Engineer: The target is the BTB domain of BTB and MATH domain-containing protein 40 from Caenorhabditis elegans: TDMTIVAGPLDGEREQFRVHAYKLRAHSDVFQMMLSHTEMRENQEKRIEILDFSPTSVRAMVEFIYAGVIKSDI

The starting nanobody, numbered sequentially, is: QVQLQESGGGLVQPGGSLRLSCAASGRSISSDILGWFRQAPGKGREFVASINTRDGSTDYTDSVKGRFTISRDNAKNTMYLQMNNLKPEDTATYYCARALWIVDLRDLRGYGHWGQGTQVTVSS

Modelled complex:
Amino acid sequence: TDMTIVAGPLDGEREQFRVHAYKLRAHSDVFQMMLSHTEMRENQEKRIEILDFSPTSVRAMVEFIYAGVIKSDI
Amino acid sequence: QVQLQESGGGLVQPGGSLRLSCAASGRSISSDILGWFRQAPGKGREFVASINTRDGSTDYTDSVKGRFTISRDNAKNTMYLQMNNLKPEDTATYYCARALWIVDLRDLRGYGHWGQGTQVTVSS
């Protein structure tokens, strides 16, 4: 892992997810666009704060990116 | 959803001062990251300052450090930008916005709920 997602509002429950930047970029044009300038302009913390979504929603997204399926058939 | 409205812009001579306000409605801003951006005619929108309203921490673009002060009053649900020693280069439309996604606090792409802007003109 080379990056941390911090999810949740500042005054609520917040969770951290250790992720790989290349997986985020591969699965989302939004992440690819948002991460490109950070790599070019800064030698800083590799971190994304997502303030407008719950940790539960962000966890589901990360699990989808990594495992492909959140839920399997019975 | 939050709605943001800027006010306090105007015409001022070089060296003068203005105080901008960003009034929020629809939700409390007491635990948000808010920012001021500005756009001069023919140019892109650029970062001016940000504040974490929960802990009060701030960030400023270099050209305004020492002259501009961002602050908030959580009880009034309002953020402010005190602009001192204004220069012609500060002429722009000033916008406030709320951070939704942060990779870089100075990157406008992570902000939303933009206000409509207030004009600041610094001219002799």

Analyst: All structures and binding outcomes here are computational predictions, and none has been measured.

Engineer: Does A99V+L100M, in the binder's CDR3, improve binding?

Analyst: The starting binder has no reliable pose, so neither old residue has assignable contacts. Predicted binding is worse, and the variant's placement is also uncertain, leaving no structural explanation.

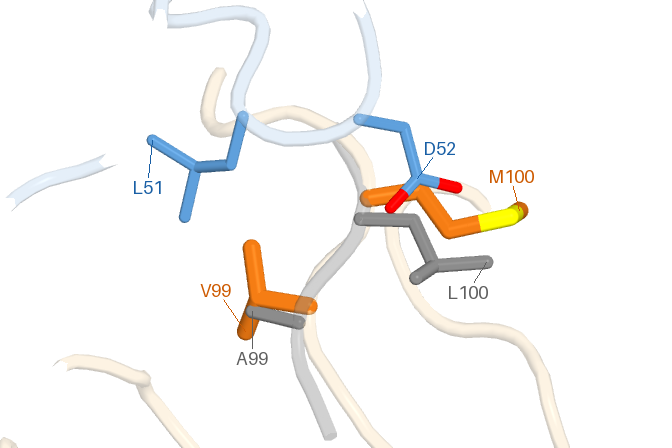
A99V+L100M near target L51 and D52, with old side chains gray, new ones orange and target residues blue. The close-ups each come from a single predicted structure, whose polar contacts are dashed; the text follows the consensus of the predictions, so the two can differ.

Engineer: Is I102T, also in CDR3 and without known contacts, likely to be harmful?

Analyst: Yes, it is predicted to be harmful. Threonine is smaller and more polar, but without a trustworthy pose the cause stays open.

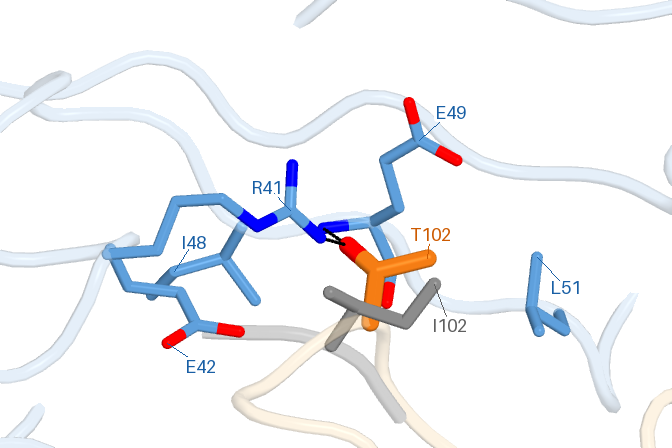
I102T with target R41, E42, I48, E49 and L51.

Engineer: What about I102H at that same position: tighter, looser or the same?

Analyst: Looser, as modelled, and still not reliably placed. Both replacements reduce hydrophobic character, which may be what this position needs.

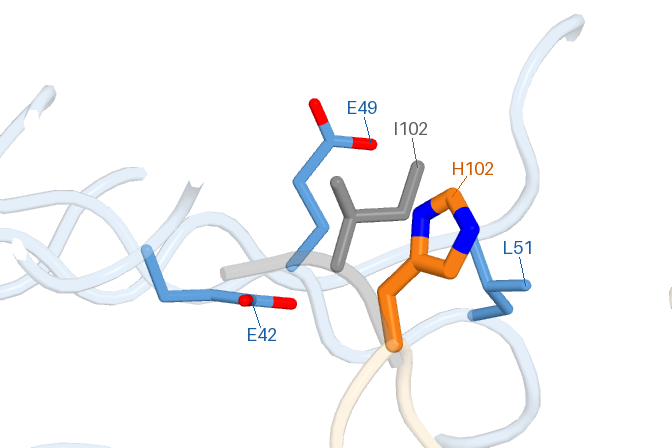
I102H with target E42, E49 and L51.

Engineer: D104 and G110 in CDR3 have no established partners either. Is binding preserved with D104Y+G110P?

Analyst: No, it is expected to fall. The pair removes a charge and restricts the backbone, but no dependable pose emerges to show whether either matters.

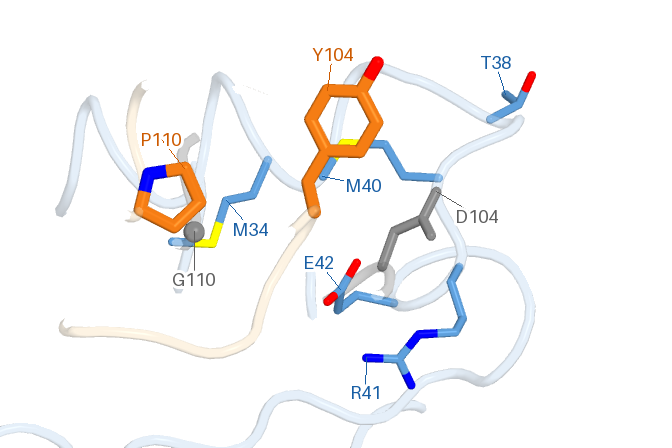
D104Y+G110P with target M34, T38, M40, R41 and E42.

Engineer: Returning to those two unplaced CDR3 residues, does L100D+I102L make a better or worse binder?

Analyst: A worse one, by prediction. Placement remains uncertain, and the added charge cannot be separated from the reshaped hydrophobic side chain.

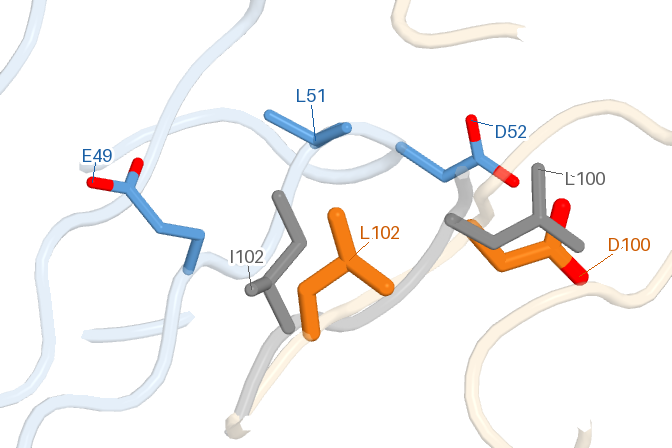
L100D+I102L with target E49, L51 and D52.

Engineer: D104S+R109Y removes two CDR3 charges with no known partners. Does it bind better?

Analyst: No, computed binding is worse, again with no reliable pose to explain it. The starting sequence remains the running best.

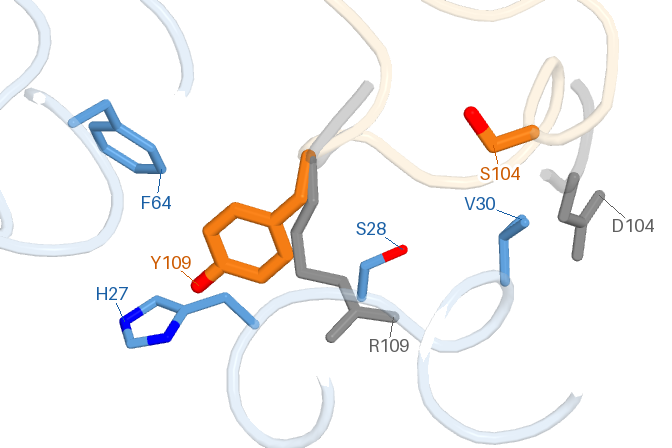
D104S+R109Y, with the old binder laid onto the new pose, near target H27, S28, V30 and F64.

Engineer: S31A+R54K changes CDR1 and CDR2, where contacts are equally undefined. Is it likely to hurt?

Analyst: No, it is predicted to help and becomes the running best. A credible pose appears: binder A31 rests against target D11, while binder K54 lies against target L10 and hydrogen-bonds to its backbone. Together they may anchor this target loop, though neither can be credited alone.

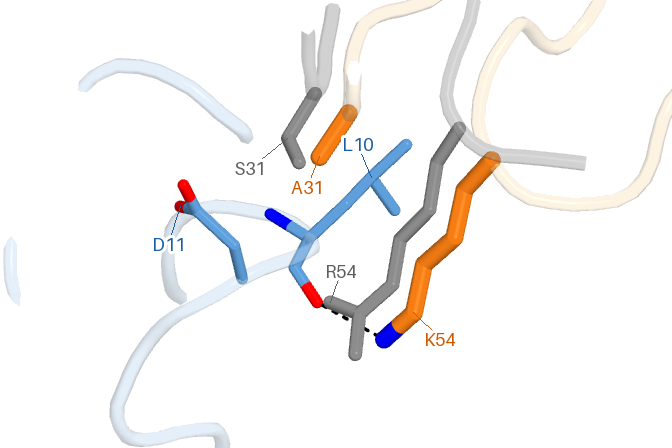
S31A+R54K with target L10 and D11.

Engineer: In that pose, binder W101 contacts target M34, and binder D104 sits near the like-charged target E39. What is the verdict on W101Q+D104R?

Analyst: Much looser in the prediction, and the pose becomes unreliable. Arginine might seem suited to a neighboring glutamate, so losing the tryptophan's broad surface against methionine is a plausible cause, but the pair does not isolate it.

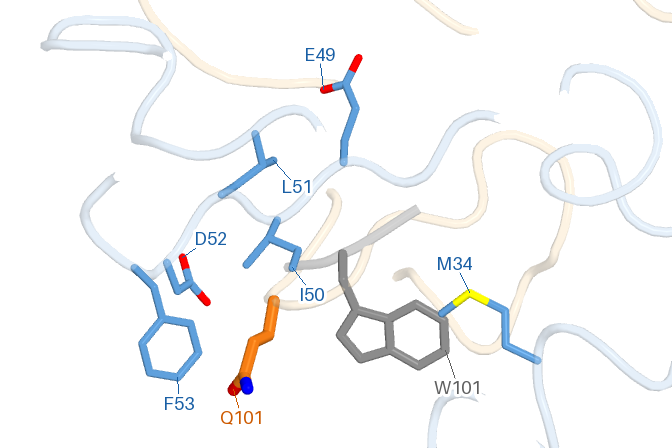
W101Q, from the W101Q+D104R design, with target M34 and E49 through F53.

Engineer: Binder I102 now makes a backbone-to-backbone hydrogen bond with target E49 and leans on target L51. Is binding preserved with I102T in this background?

Analyst: No, predicted binding drops and the pose is no longer dependable. Threonine could make the same backbone bond, so I infer that nonpolar contact with the target leucine helps hold CDR3 beside the strand.

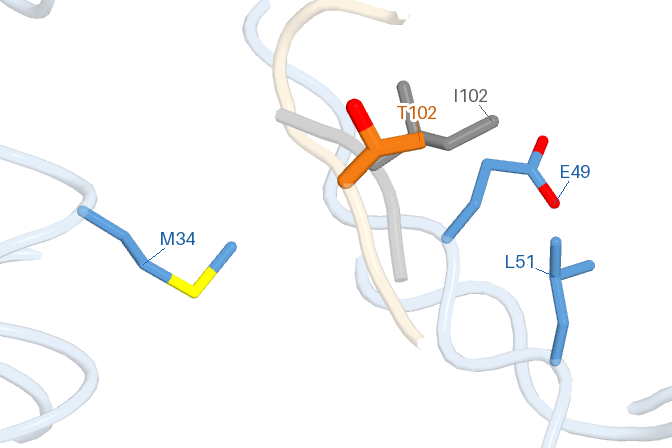
I102T with target M34, E49 and L51.

Engineer: Binder L100 forms backbone hydrogen bonds with target L51 and D52, and lies against the latter. Does L100K make a better or worse binder?

Analyst: A far better one, as modelled, and it is the new running best. The lysine keeps those contacts, while binder I33 gains contact with target L10 and binder W101 with target M33. A positive charge plausibly suits the neighboring aspartate, although no salt bridge appears.

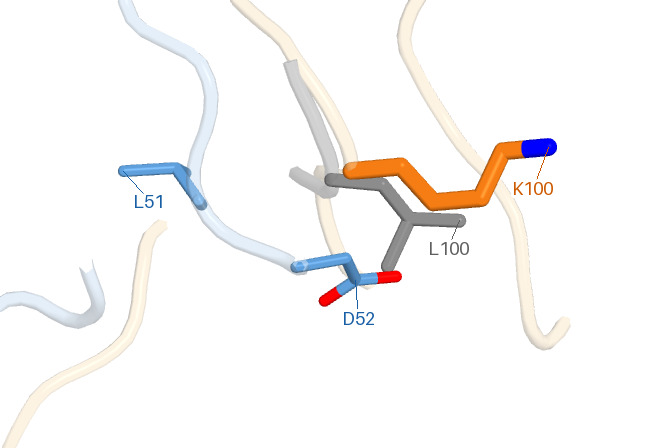
L100K with target L51 and D52.

Engineer: Binder I33, in CDR1, touches both target L10 and L51. Does I33L improve binding?

Analyst: No, predicted binding is far worse. Leucine touches the same pair, but binder W101 trades target M33 for V30 and I50, and binder R109 loses its hydrogen bond to target S36. The different branching may push CDR3 out of position.

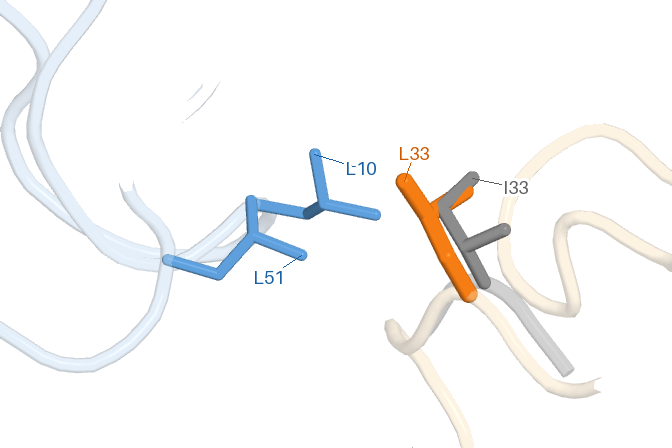
I33L with target L10 and L51.

Engineer: In CDR3, R98 forms a salt bridge with target D52, while D104 now has no consistent partner. Is R98K+D104G likely to be harmful?

Analyst: Yes, severely, by prediction. Lysine retains the salt bridge and glycine stays out of contact, but binder V103 loses touch with target T38. Glycine may loosen the loop, or lysine may hold the aspartate less well than arginine does.

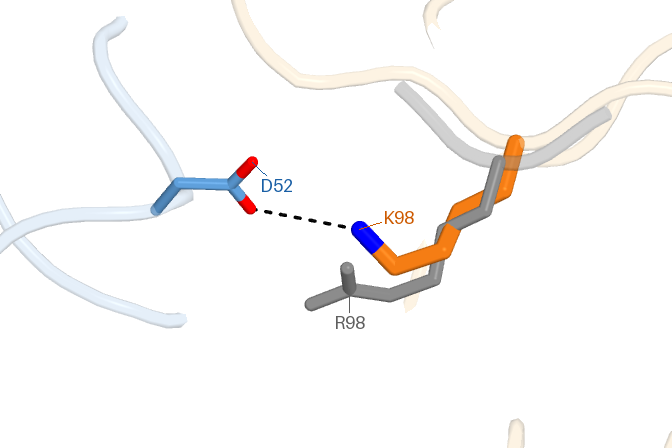
R98K, from the R98K+D104G design, with target D52.

Engineer: Binder A31 sits against target L10 and D11, and binder W101 against target M33 and M34. Is A31F+W101D tighter, looser or the same?

Analyst: It is predicted to be much looser, with no credible pose left. Phenylalanine may crowd the target loop, and aspartate is a poor match for two methionines. Either could be responsible.

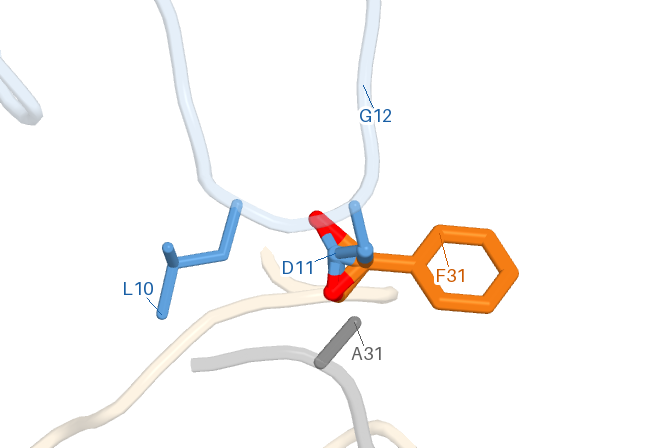
A31F, from the A31F+W101D design, with target L10, D11 and G12.

Engineer: Binder D32, in CDR1, only grazes target L10. Binder R109 hydrogen-bonds to target S36 and the backbone of target M33. Does D32S+R109H preserve binding?

Analyst: No, computed binding falls sharply. Serine still brushes L10, while histidine touches target M33 and H37 without either hydrogen bond. Arginine's reach and multiple donors probably suit this helix end, though the serine may contribute to the loss.

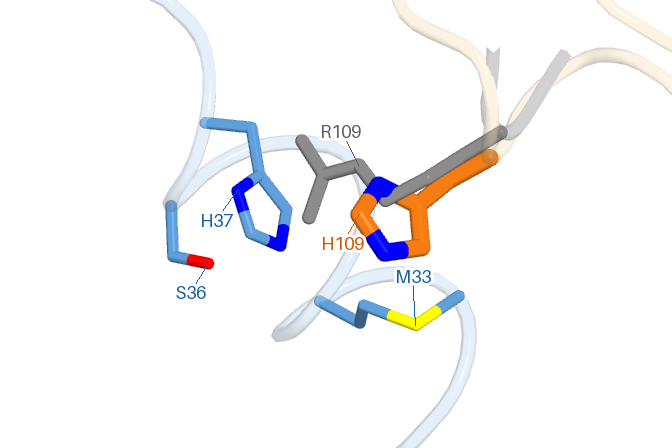
R109H, from the D32S+R109H design, with target M33, S36 and H37.

Engineer: H113 in CDR3 makes no lasting target contact. Is the binder better or worse with H113Y?

Analyst: Far worse, in the prediction. Tyrosine touches and hydrogen-bonds to target D52, but binder W101 again leaves target M33 for V30 and I50. The same shift accompanied I33L, suggesting that the new bond comes at the cost of the tryptophan's preferred placement.

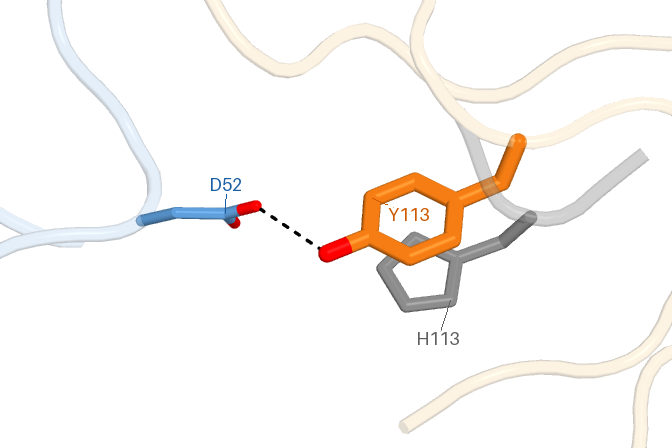
H113Y with target D52.

Engineer: I33T+L105I changes the binder residue touching target L10 and L51, plus a CDR3 residue with no regular contact. Does it improve binding?

Analyst: Yes, predicted binding rises, making this the running best. Threonine only skims L10 and isoleucine has no steady partner, so contacts do not explain the gain. Threonine keeps the old isoleucine's branching near the backbone with less bulk, which might help, but the substitutions are not separated.

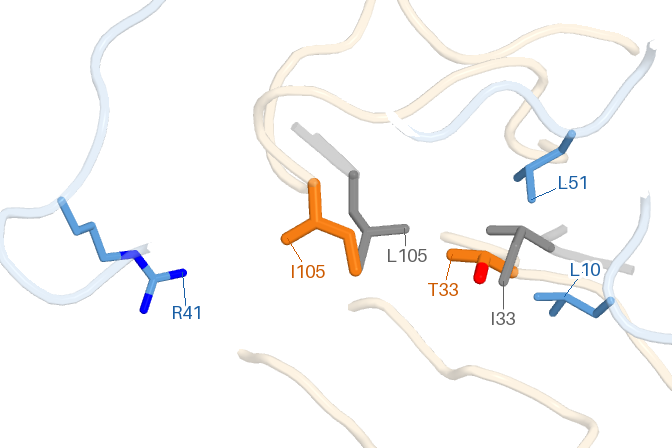
I33T+L105I with target L10, R41 and L51.

Engineer: Binder T33 and N52, the latter in CDR2, each touch target L10 only lightly. Is T33F+N52Y likely to do harm?

Analyst: Yes, a large loss is predicted, and the pose becomes uncertain. Two aromatic rings may be too bulky beside that target loop.

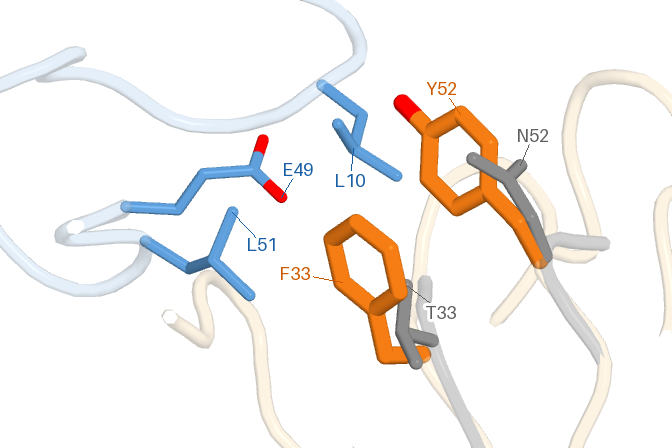
T33F+N52Y, laid onto the earlier design's pose, with target L10, E49 and L51.

Engineer: Which design is best overall?

Analyst: The one carrying S31A+I33T+R54K+L100K+L105I. It is predicted to bind far better than the start, with moderate confidence in its interface: QVQLQESGGGLVQPGGSLRLSCAASGRSISADTLGWFRQAPGKGREFVASINTKDGSTDYTDSVKGRFTISRDNAKNTMYLQMNNLKPEDTATYYCARAKWIVDIRDLRGYGHWGQGTQVTVSS

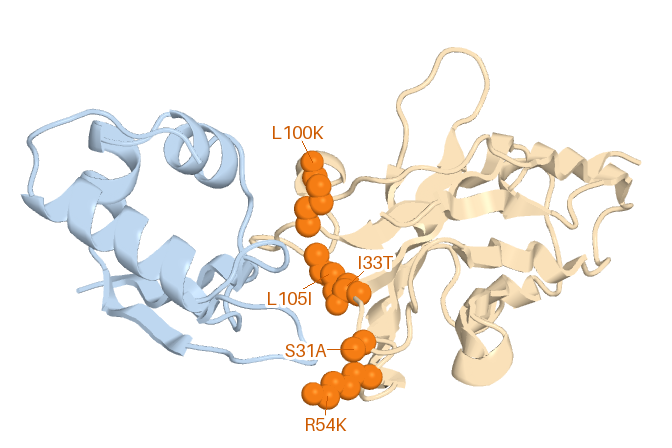
The final complex, with the target pale blue, the binder pale orange and side chains that differ from the start as orange spheres.

Engineer: What does this target want from a binder?

Analyst: The predictions favor a CDR3 that pairs its backbone with target E49 and L51, through binder I102 and K100 respectively. Around that, they favor positive side chains at binder 98 and 100 near target D52, and hydrophobic ones at 101 to 103: tryptophan against target M33 and M34, isoleucine against L51, and valine against L35, T38 and I48. Binder R109 supplies hydrogen bonds to target M33 and S36.

At the target's L10 and D11 loop, the favored combination is a small binder residue at 31, lysine at 54, and threonine rather than leucine at 33. Binder D59 also forms a salt bridge with target R41, while binder R106 brings a like charge close to it; neither position is tested.

The predictions argue against polar replacements at binder 101 and 102, aromatic bulk beside target L10, and added contacts that draw the tryptophan away from target M33. Much of this evidence comes from paired substitutions, so those individual preferences remain inferences.